Designing a minibinder against a Listeria aquatica Aha1-family protein

An aspartate in a loop near the target's C-terminus, with histidines and a tyrosine nearby, marked this binding site. The target was an Activator of Hsp90 ATPase 1 family protein from Listeria aquatica, possibly a single domain of it, and the binder had 69 residues. All structures and binding effects here are computed estimates, and none has been tested experimentally.

Target sequence: MRTKVSLLIRKPVSEVFQAFIIPEITTRFWFSKSSGKLVQGEKVTWEWEMYGVTDGVVVEEIVPNERIRIQAQNLRETIFRFEPFSDTETIVEIENGEFETVEEIIDTTEGYTLVLSGLKAVLEHDLDLHLIEDKHPHDRI

Starting binder: MNFQISRENAEKKIANPELDDERRKHYTLMVRSHFDGDASEEELKEIEEFLKKDKYFNSKIMARALLGR

Co-folded model of the target and the binder:
Amino acid sequence: MRTKVSLLIRKPVSEVFQAFIIPEITTRFWFSKSSGKLVQGEKVTWEWEMYGVTDGVVVEEIVPNERIRIQAQNLRETIFRFEPFSDTETIVEIENGEFETVEEIIDTTEGYTLVLSGLKAVLEHDLDLHLIEDKHPHDRI
Amino acid sequence: MNFQISRENAEKKIANPELDDERRKHYTLMVRSHFDGDASEEELKEIEEFLKKDKYFNSKIMARALLGR
């Protein structure tokens, strides 16, 4: 079972794509720390300092302005897709799987909906909403 | 995602004064199981029963990071 989450971002495709490559941008709406930029074939480590956890991922594929594919250590795949809707608008899709349970799908869908909502606030309004941190306030470290 | 957690950070979650005693007990056992290899088959079964009913995000993180769930 896989989940897909999408959202229209009112920014050009190049800007939306770069928000996932450049940690200075990505850390404003998703994880809090990264070992570096996404580079095809390389590993990065992401940290959610507010929850005290990390994840290591391999960057399997980067197609500029179109797609990023990453794989976690447990072989779970995440695919970011970017579609120009106009010169100033982009549809971003996050696909993630495979999952064993409906609970995992619900949790992941909620999580990536918040990631895309935070992205929209950062790019369109220069606002950090802290959605990931505030999702589980009782579980912060 | 495949979360990982250090012993230090897991112990910070256990020491949280707002954590109830039932969760603190089971998280402590998960830490001992993973970092010290110190859990019986009965204790691991108890953790599995706890996890079936628990909805707390930290319980899911701890289980994924420490038990491979």

That aspartate was Asp139. Beside it and Tyr51, the target offered a strand running through Val53 and Thr54, and an acidic helix bearing Glu103, Glu104 and Asp107. Each trial mutated the best binder so far, called the parent, and was compared with it.

Trial 1. Phe57 to Trp changed a residue in the binder's fourth helix that packed against target Tyr51, His136 and Asp139, with a backbone hydrogen bond to Asp139. Predicted binding was essentially unchanged, and the parent stayed. Trp kept the packing and hydrogen-bonded to His136, but hydrogen bonds from binder positions 57 and 58 to Asp139 disappeared. Gains and losses may have cancelled.

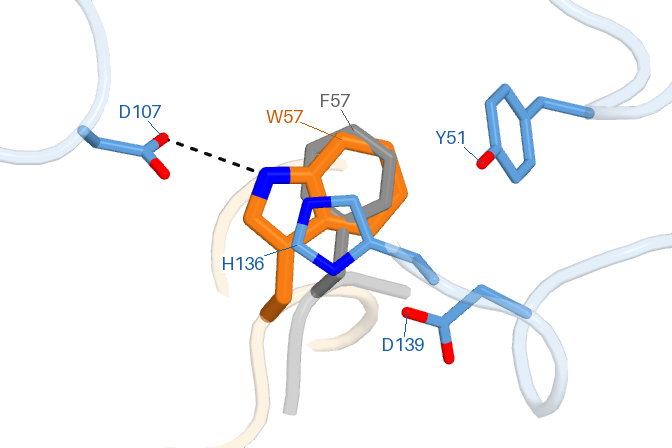
Phe57 to Trp beside target Tyr51, Asp107, His136 and Asp139, with the old side chain gray, the new one orange and target residues blue. Each close-up shows one of several predicted models, with close polar atoms joined by dashes; only those that persist from model to model count as bonds in the text.

Trial 2. Phe57 to Asn removed the same ring from target Tyr51, His136 and Asp139. My guess from the models is that this left binding about the same, and it was not kept. Asn made only a backbone hydrogen bond to His136. However, binder Lys13 and Tyr27 gained contacts with target Asp139, and binder Arg23 with target His138, perhaps compensating for the ring.

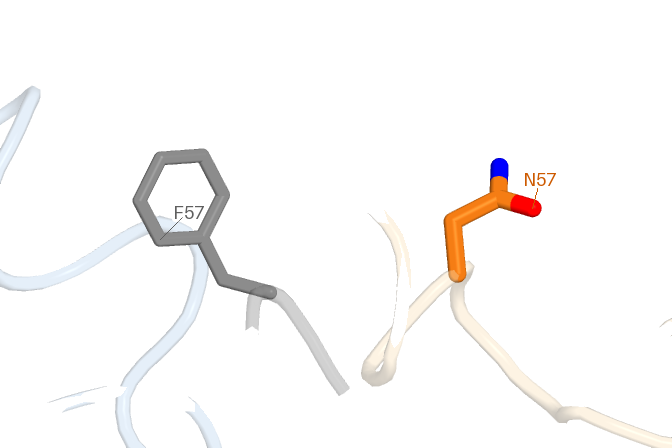
Phe57 to Asn, with the old binder laid onto the new pose and no target residue close enough to draw.

Trial 3. Asn2 to Gly was combined with Phe57 to Trp. Asn2, in the binder's N-terminal loop, had packed against target Asn74 and hydrogen-bonded through its backbone to target Asp55, while Phe57 lay against Tyr51, His136 and Asp139. The predicted outcome was a gain in binding, and this became the parent. Gly2 only grazed the target, and Trp57 sat as in trial 1. Binder Glu18 gained a hydrogen bond to target His138, and binder Tyr56 to target Asp139. Since Trp alone had been neutral, the benefit probably came from glycine's backbone freedom or from the combination.

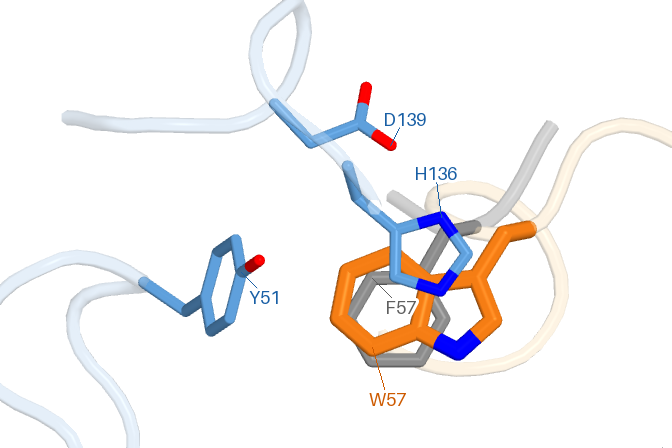
Phe57 to Trp beside target Tyr51, His136 and Asp139.

Trial 4. Ile61 to Trp enlarged a fourth-helix residue that had scarcely reached target Val53. Predicted binding dropped, so the mutation was discarded. Trp packed against target Tyr51, Val53, His136 and Asp139, but the binder shifted, and its Glu18 and Tyr56 lost their hydrogen bonds to the target. A second bulky ring near Trp57 probably crowded the site, so extra contact came at a cost.

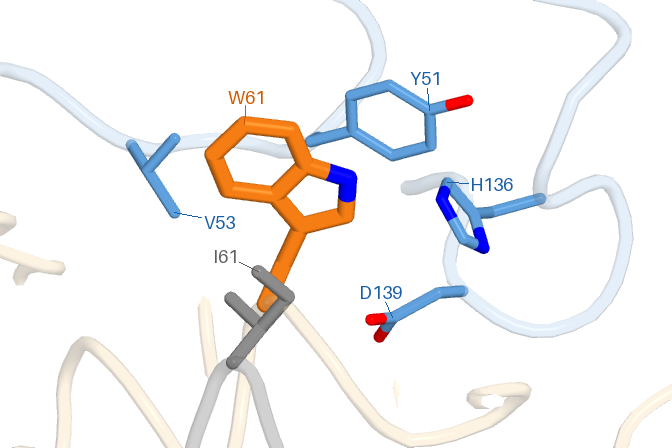
Ile61 to Trp beside target Tyr51, Val53, His136 and Asp139.

Trial 5. Met1 to Arg altered the binder's first residue, which lightly brushed target Asp55, Asn74 and Arg76. Modelled binding was reduced, and the parent stayed. Arg only skimmed target Gln73 and Asn74. These faint contacts explain little, although a positive charge near Arg76 may have been unfavorable.

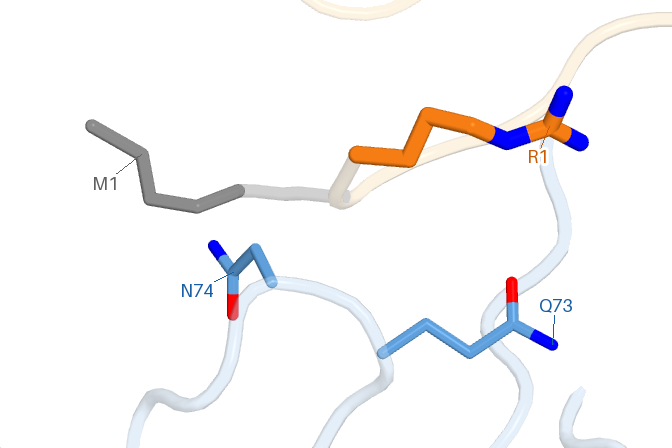
Met1 to Arg near target Gln73 and Asn74, with the old binder laid onto the new pose.

Trial 6. Asn9 to Thr came with Tyr56 to Phe. Asn9, in the binder's first helix, had hydrogen-bonded to the backbone of target Gly52 and packed against Gly52 and Ile141. Tyr56, in a loop, had packed against and hydrogen-bonded to target Asp139. My reading of the prediction is that the pair greatly weakened binding, and it was rejected. No reliable pose emerged. Thr has a shorter reach than Asn, and Phe lacks the hydroxyl of Tyr, so either could have cost a hydrogen bond.

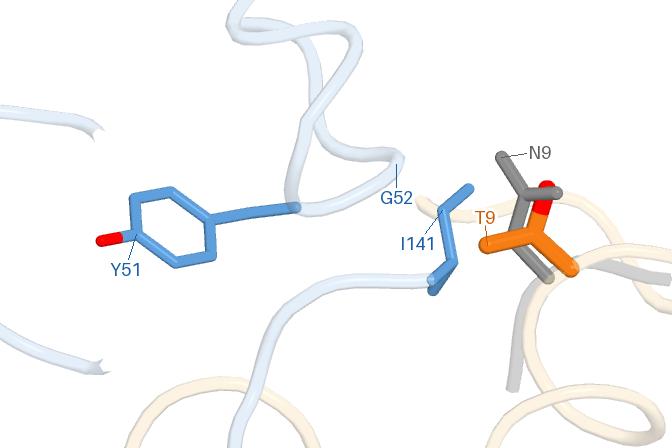
Asn9 to Thr, with target Tyr51, Gly52 and Ile141.

Trial 7. Gly2 to Pro stiffened the binder's N-terminal loop where it grazed target Thr54, Asp55, Gln73 and Asn74. The computed outcome was a loss of binding, so Gly stayed. Pro packed against Asn74, while binder Lys60 lost its salt bridge to target Asp107. Proline restricts the backbone and has no amide hydrogen to donate, which may suit a segment beside a target strand poorly.

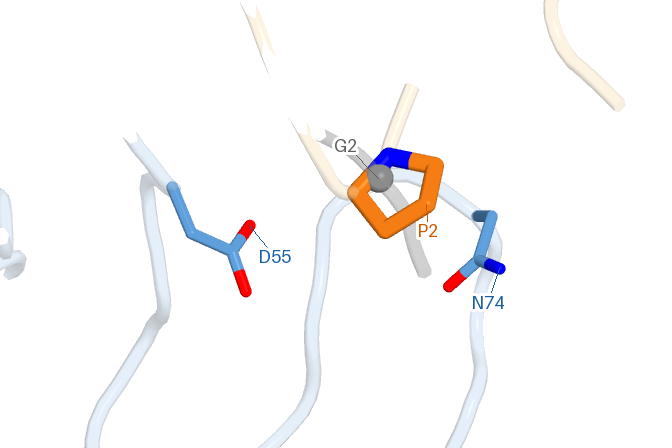
Gly2 to Pro near target Asp55 and Asn74.

Trial 8. Trp57 to Leu removed the indole that packed against target Tyr51, His136 and Asp139 and hydrogen-bonded to His136. Predicted binding fell sharply, and Trp was retained. Leu packed against His136 alone, and binder Tyr56 lost contact with Asp139, although binder Asn58 regained its hydrogen bond there. Leu probably covered too little of this surface, without the compensating contacts seen with Asn in the starting design.

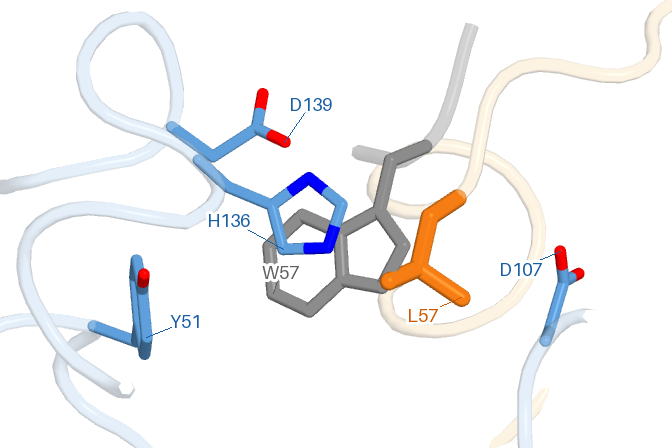
Trp57 to Leu beside target Tyr51, Asp107, His136 and Asp139.

Trial 9. Glu18 to Arg was paired with Trp57 to Tyr. Glu18, in a binder loop, had hydrogen-bonded to target His138, and Trp57 had spanned Tyr51, His136 and Asp139. Modelled binding was greatly reduced, and neither mutation was kept. Arg18 hardly reached His138, Tyr57 packed only against His136, and binder Tyr56 again left Asp139. Losing an acidic partner for the histidine, losing the indole's coverage, or both could account for this.

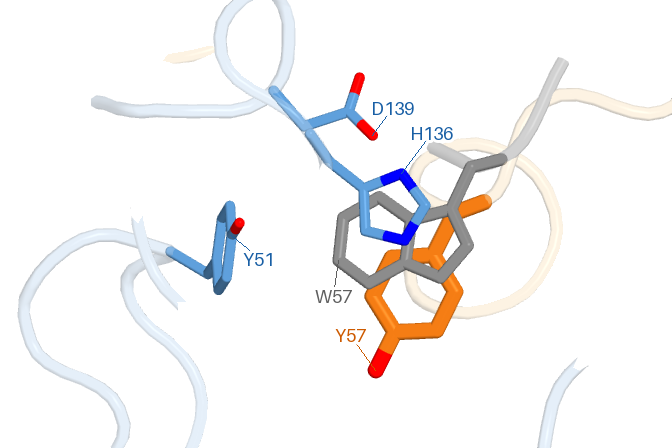
Trp57 to Tyr beside target Tyr51, His136 and Asp139.

Trial 10. Gln4 to His changed an N-terminal loop residue that paired backbone to backbone with target Thr54 and hydrogen-bonded to target Gln73. My guess, going by the models, is that this strengthened binding, and it became the parent. His kept the backbone pairing but lost the bond to Gln73, which was evidently dispensable. The contacts did not explain the gain.

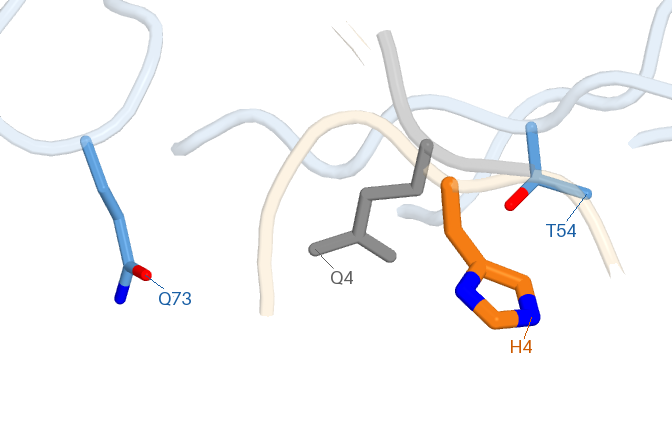
Gln4 to His beside target Thr54 and Gln73.

Trial 11. Trp57 to Leu was combined with Asn58 to Lys. Trp57 had rested on target Tyr51, His136 and Asp139, and its helix neighbor Asn58 on Asp139. The predicted outcome was a large loss of binding, and the parent stayed. Leu packed against target Asp107 and His136, and Lys58 against Asp139. Binder Lys13 gained a salt bridge to Asp139, while binder Lys60 lost its bridge to Asp107. Given trial 8, Leu was probably enough to cause the loss, and Lys58 did not rescue it.

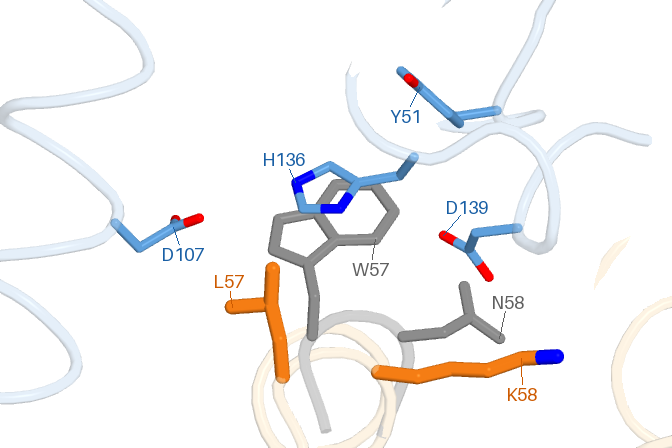
Trp57 to Leu and Asn58 to Lys, with target Tyr51, Asp107, His136 and Asp139.

Trial 12. Tyr56 to Asn shortened the binder loop residue that packed against and hydrogen-bonded to target Asp139. Predicted binding stayed about level, so Tyr remained. Asn made little contact with Asp139, but binder Lys55 formed a salt bridge with target Glu103, possibly offsetting this. The Tyr56 contact thus appeared replaceable, so its loss may not by itself explain the earlier setbacks.

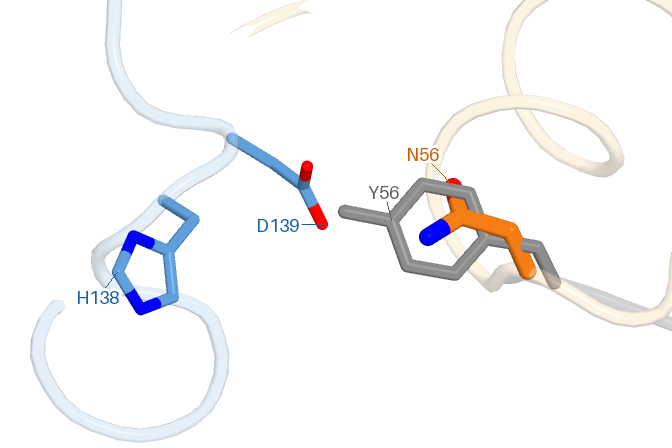
Tyr56 to Asn near target His138 and Asp139.

Trial 13. Lys60 to Arg changed the fourth-helix residue that formed a salt bridge with target Asp107. Modelled binding improved, and Arg60 was carried forward. The salt bridge persisted, so no new partner explained the gain. Arginine's flat guanidinium group may have engaged the carboxylate with better geometry than lysine's amine.

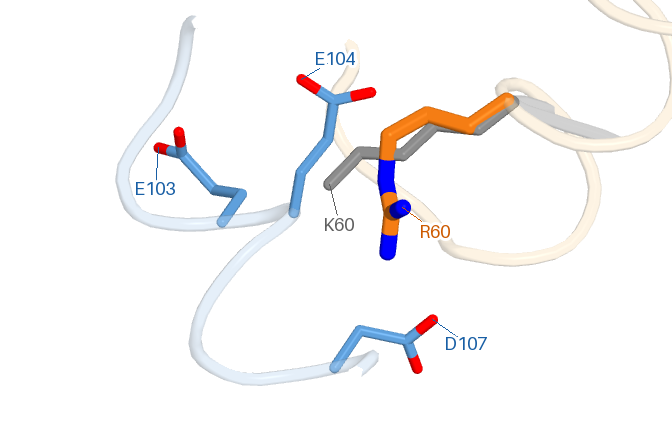
Lys60 to Arg beside target Glu103, Glu104 and Asp107.

Trial 14. Phe3 to Met came with Lys12 to Pro. Phe3, in the N-terminal loop, had packed against target Val53 and Asp55, and Lys12, in the first helix, against target Ile141. I read the prediction as a severe weakening of binding, and the pair was dropped. The binder could not be placed with confidence. Proline may have disrupted the helix, and Met may have covered the target strand less well than a ring, but these effects could not be separated.

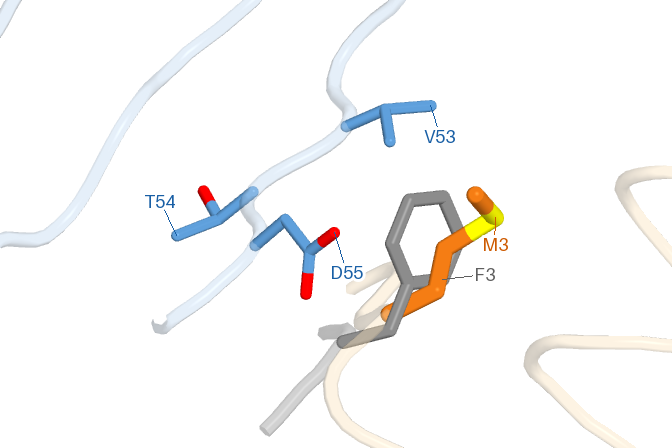
Phe3 to Met, with target Val53, Thr54 and Asp55.

Trial 15. Asn58 to Arg put a long, positive side chain where Asn had packed against target Asp139. The computed outcome was a loss of binding, so Asn stayed. Arg formed a salt bridge with Asp139, packed against it and target His138, and hydrogen-bonded to the His138 backbone, while binder Tyr56 lost its hold on Asp139. The contacts do not fully explain the loss, though fitting a large charged group into this busy spot may have cost more than it returned.

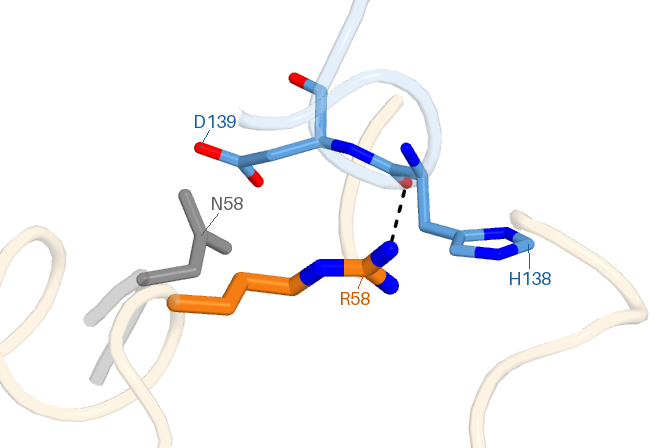
Asn58 to Arg beside target His138 and Asp139.

Trial 16. Trp57 to Gln replaced the ring lying against target Tyr51, His136 and Asp139 with a flexible polar side chain. Predicted binding dropped, and Trp stayed. Gln made only a backbone hydrogen bond to His136, and the binder shifted. Its Met1 left target Lys43 and Gly56 for Trp48 and Asn74, and its Gly2 traded backbone pairing with target Gly56 for a hydrogen bond to target Asp55. In this parent, the indole seemed to help hold the whole pose.

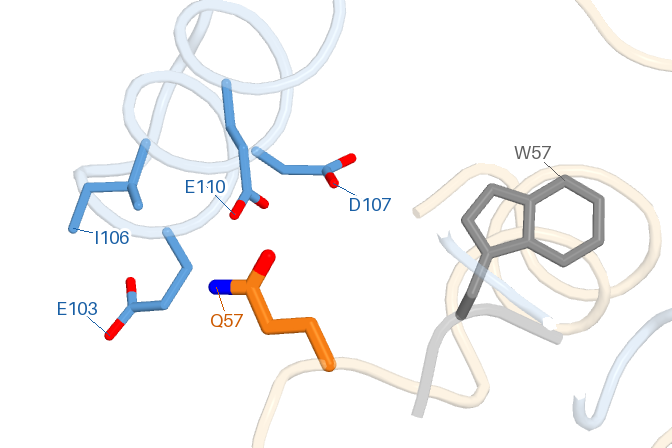
Trp57 to Gln with target Glu103, Ile106, Asp107 and Glu110, the old binder laid onto the new pose.

The best design came from trial 13 and carried Asn2 to Gly, Gln4 to His, Phe57 to Trp and Lys60 to Arg. It was predicted to bind far better than the start, with a confidently modelled interface.

Final binder: MGFHISRENAEKKIANPELDDERRKHYTLMVRSHFDGDASEEELKEIEEFLKKDKYWNSRIMARALLGR

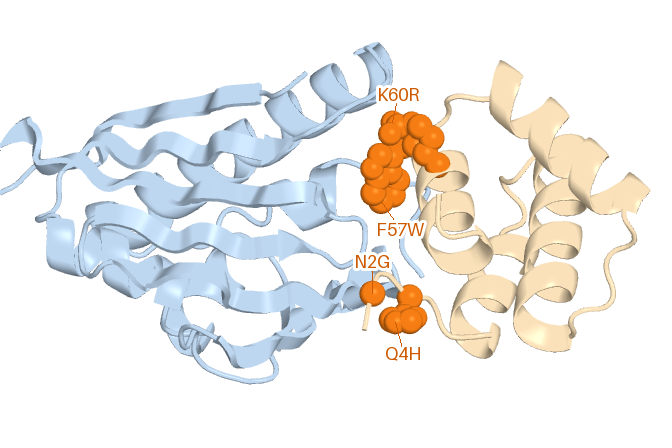
The final complex, with the target pale blue, the binder pale orange and side chains that differ from the start as orange spheres.

For this target, the predictions favored a binder whose N-terminus lay along the target strand, with Gly2 and His4 pairing through their backbones with target Gly56 and Thr54, and hydrophobic Phe3 and Ile5 covering target Val53. They favored Trp at binder position 57 against target Tyr51, His136 and Asp139, although Phe and Asn did about as well in the starting design. Position 58 was best left as a small polar Asn, and position 60 as Arg facing target Asp107. Binder Asn9, Lys12, Lys13 and Glu18 held the region around target Gly52, His138 and Ile141, but none was tested alone, and position 56 accepted Tyr or Asn. The predictions argued against Arg at binder positions 1 or 58, Pro at 2, Trp at 61, and trading Trp57 for Leu or Gln. More tentatively, they also argued against proline in the first helix.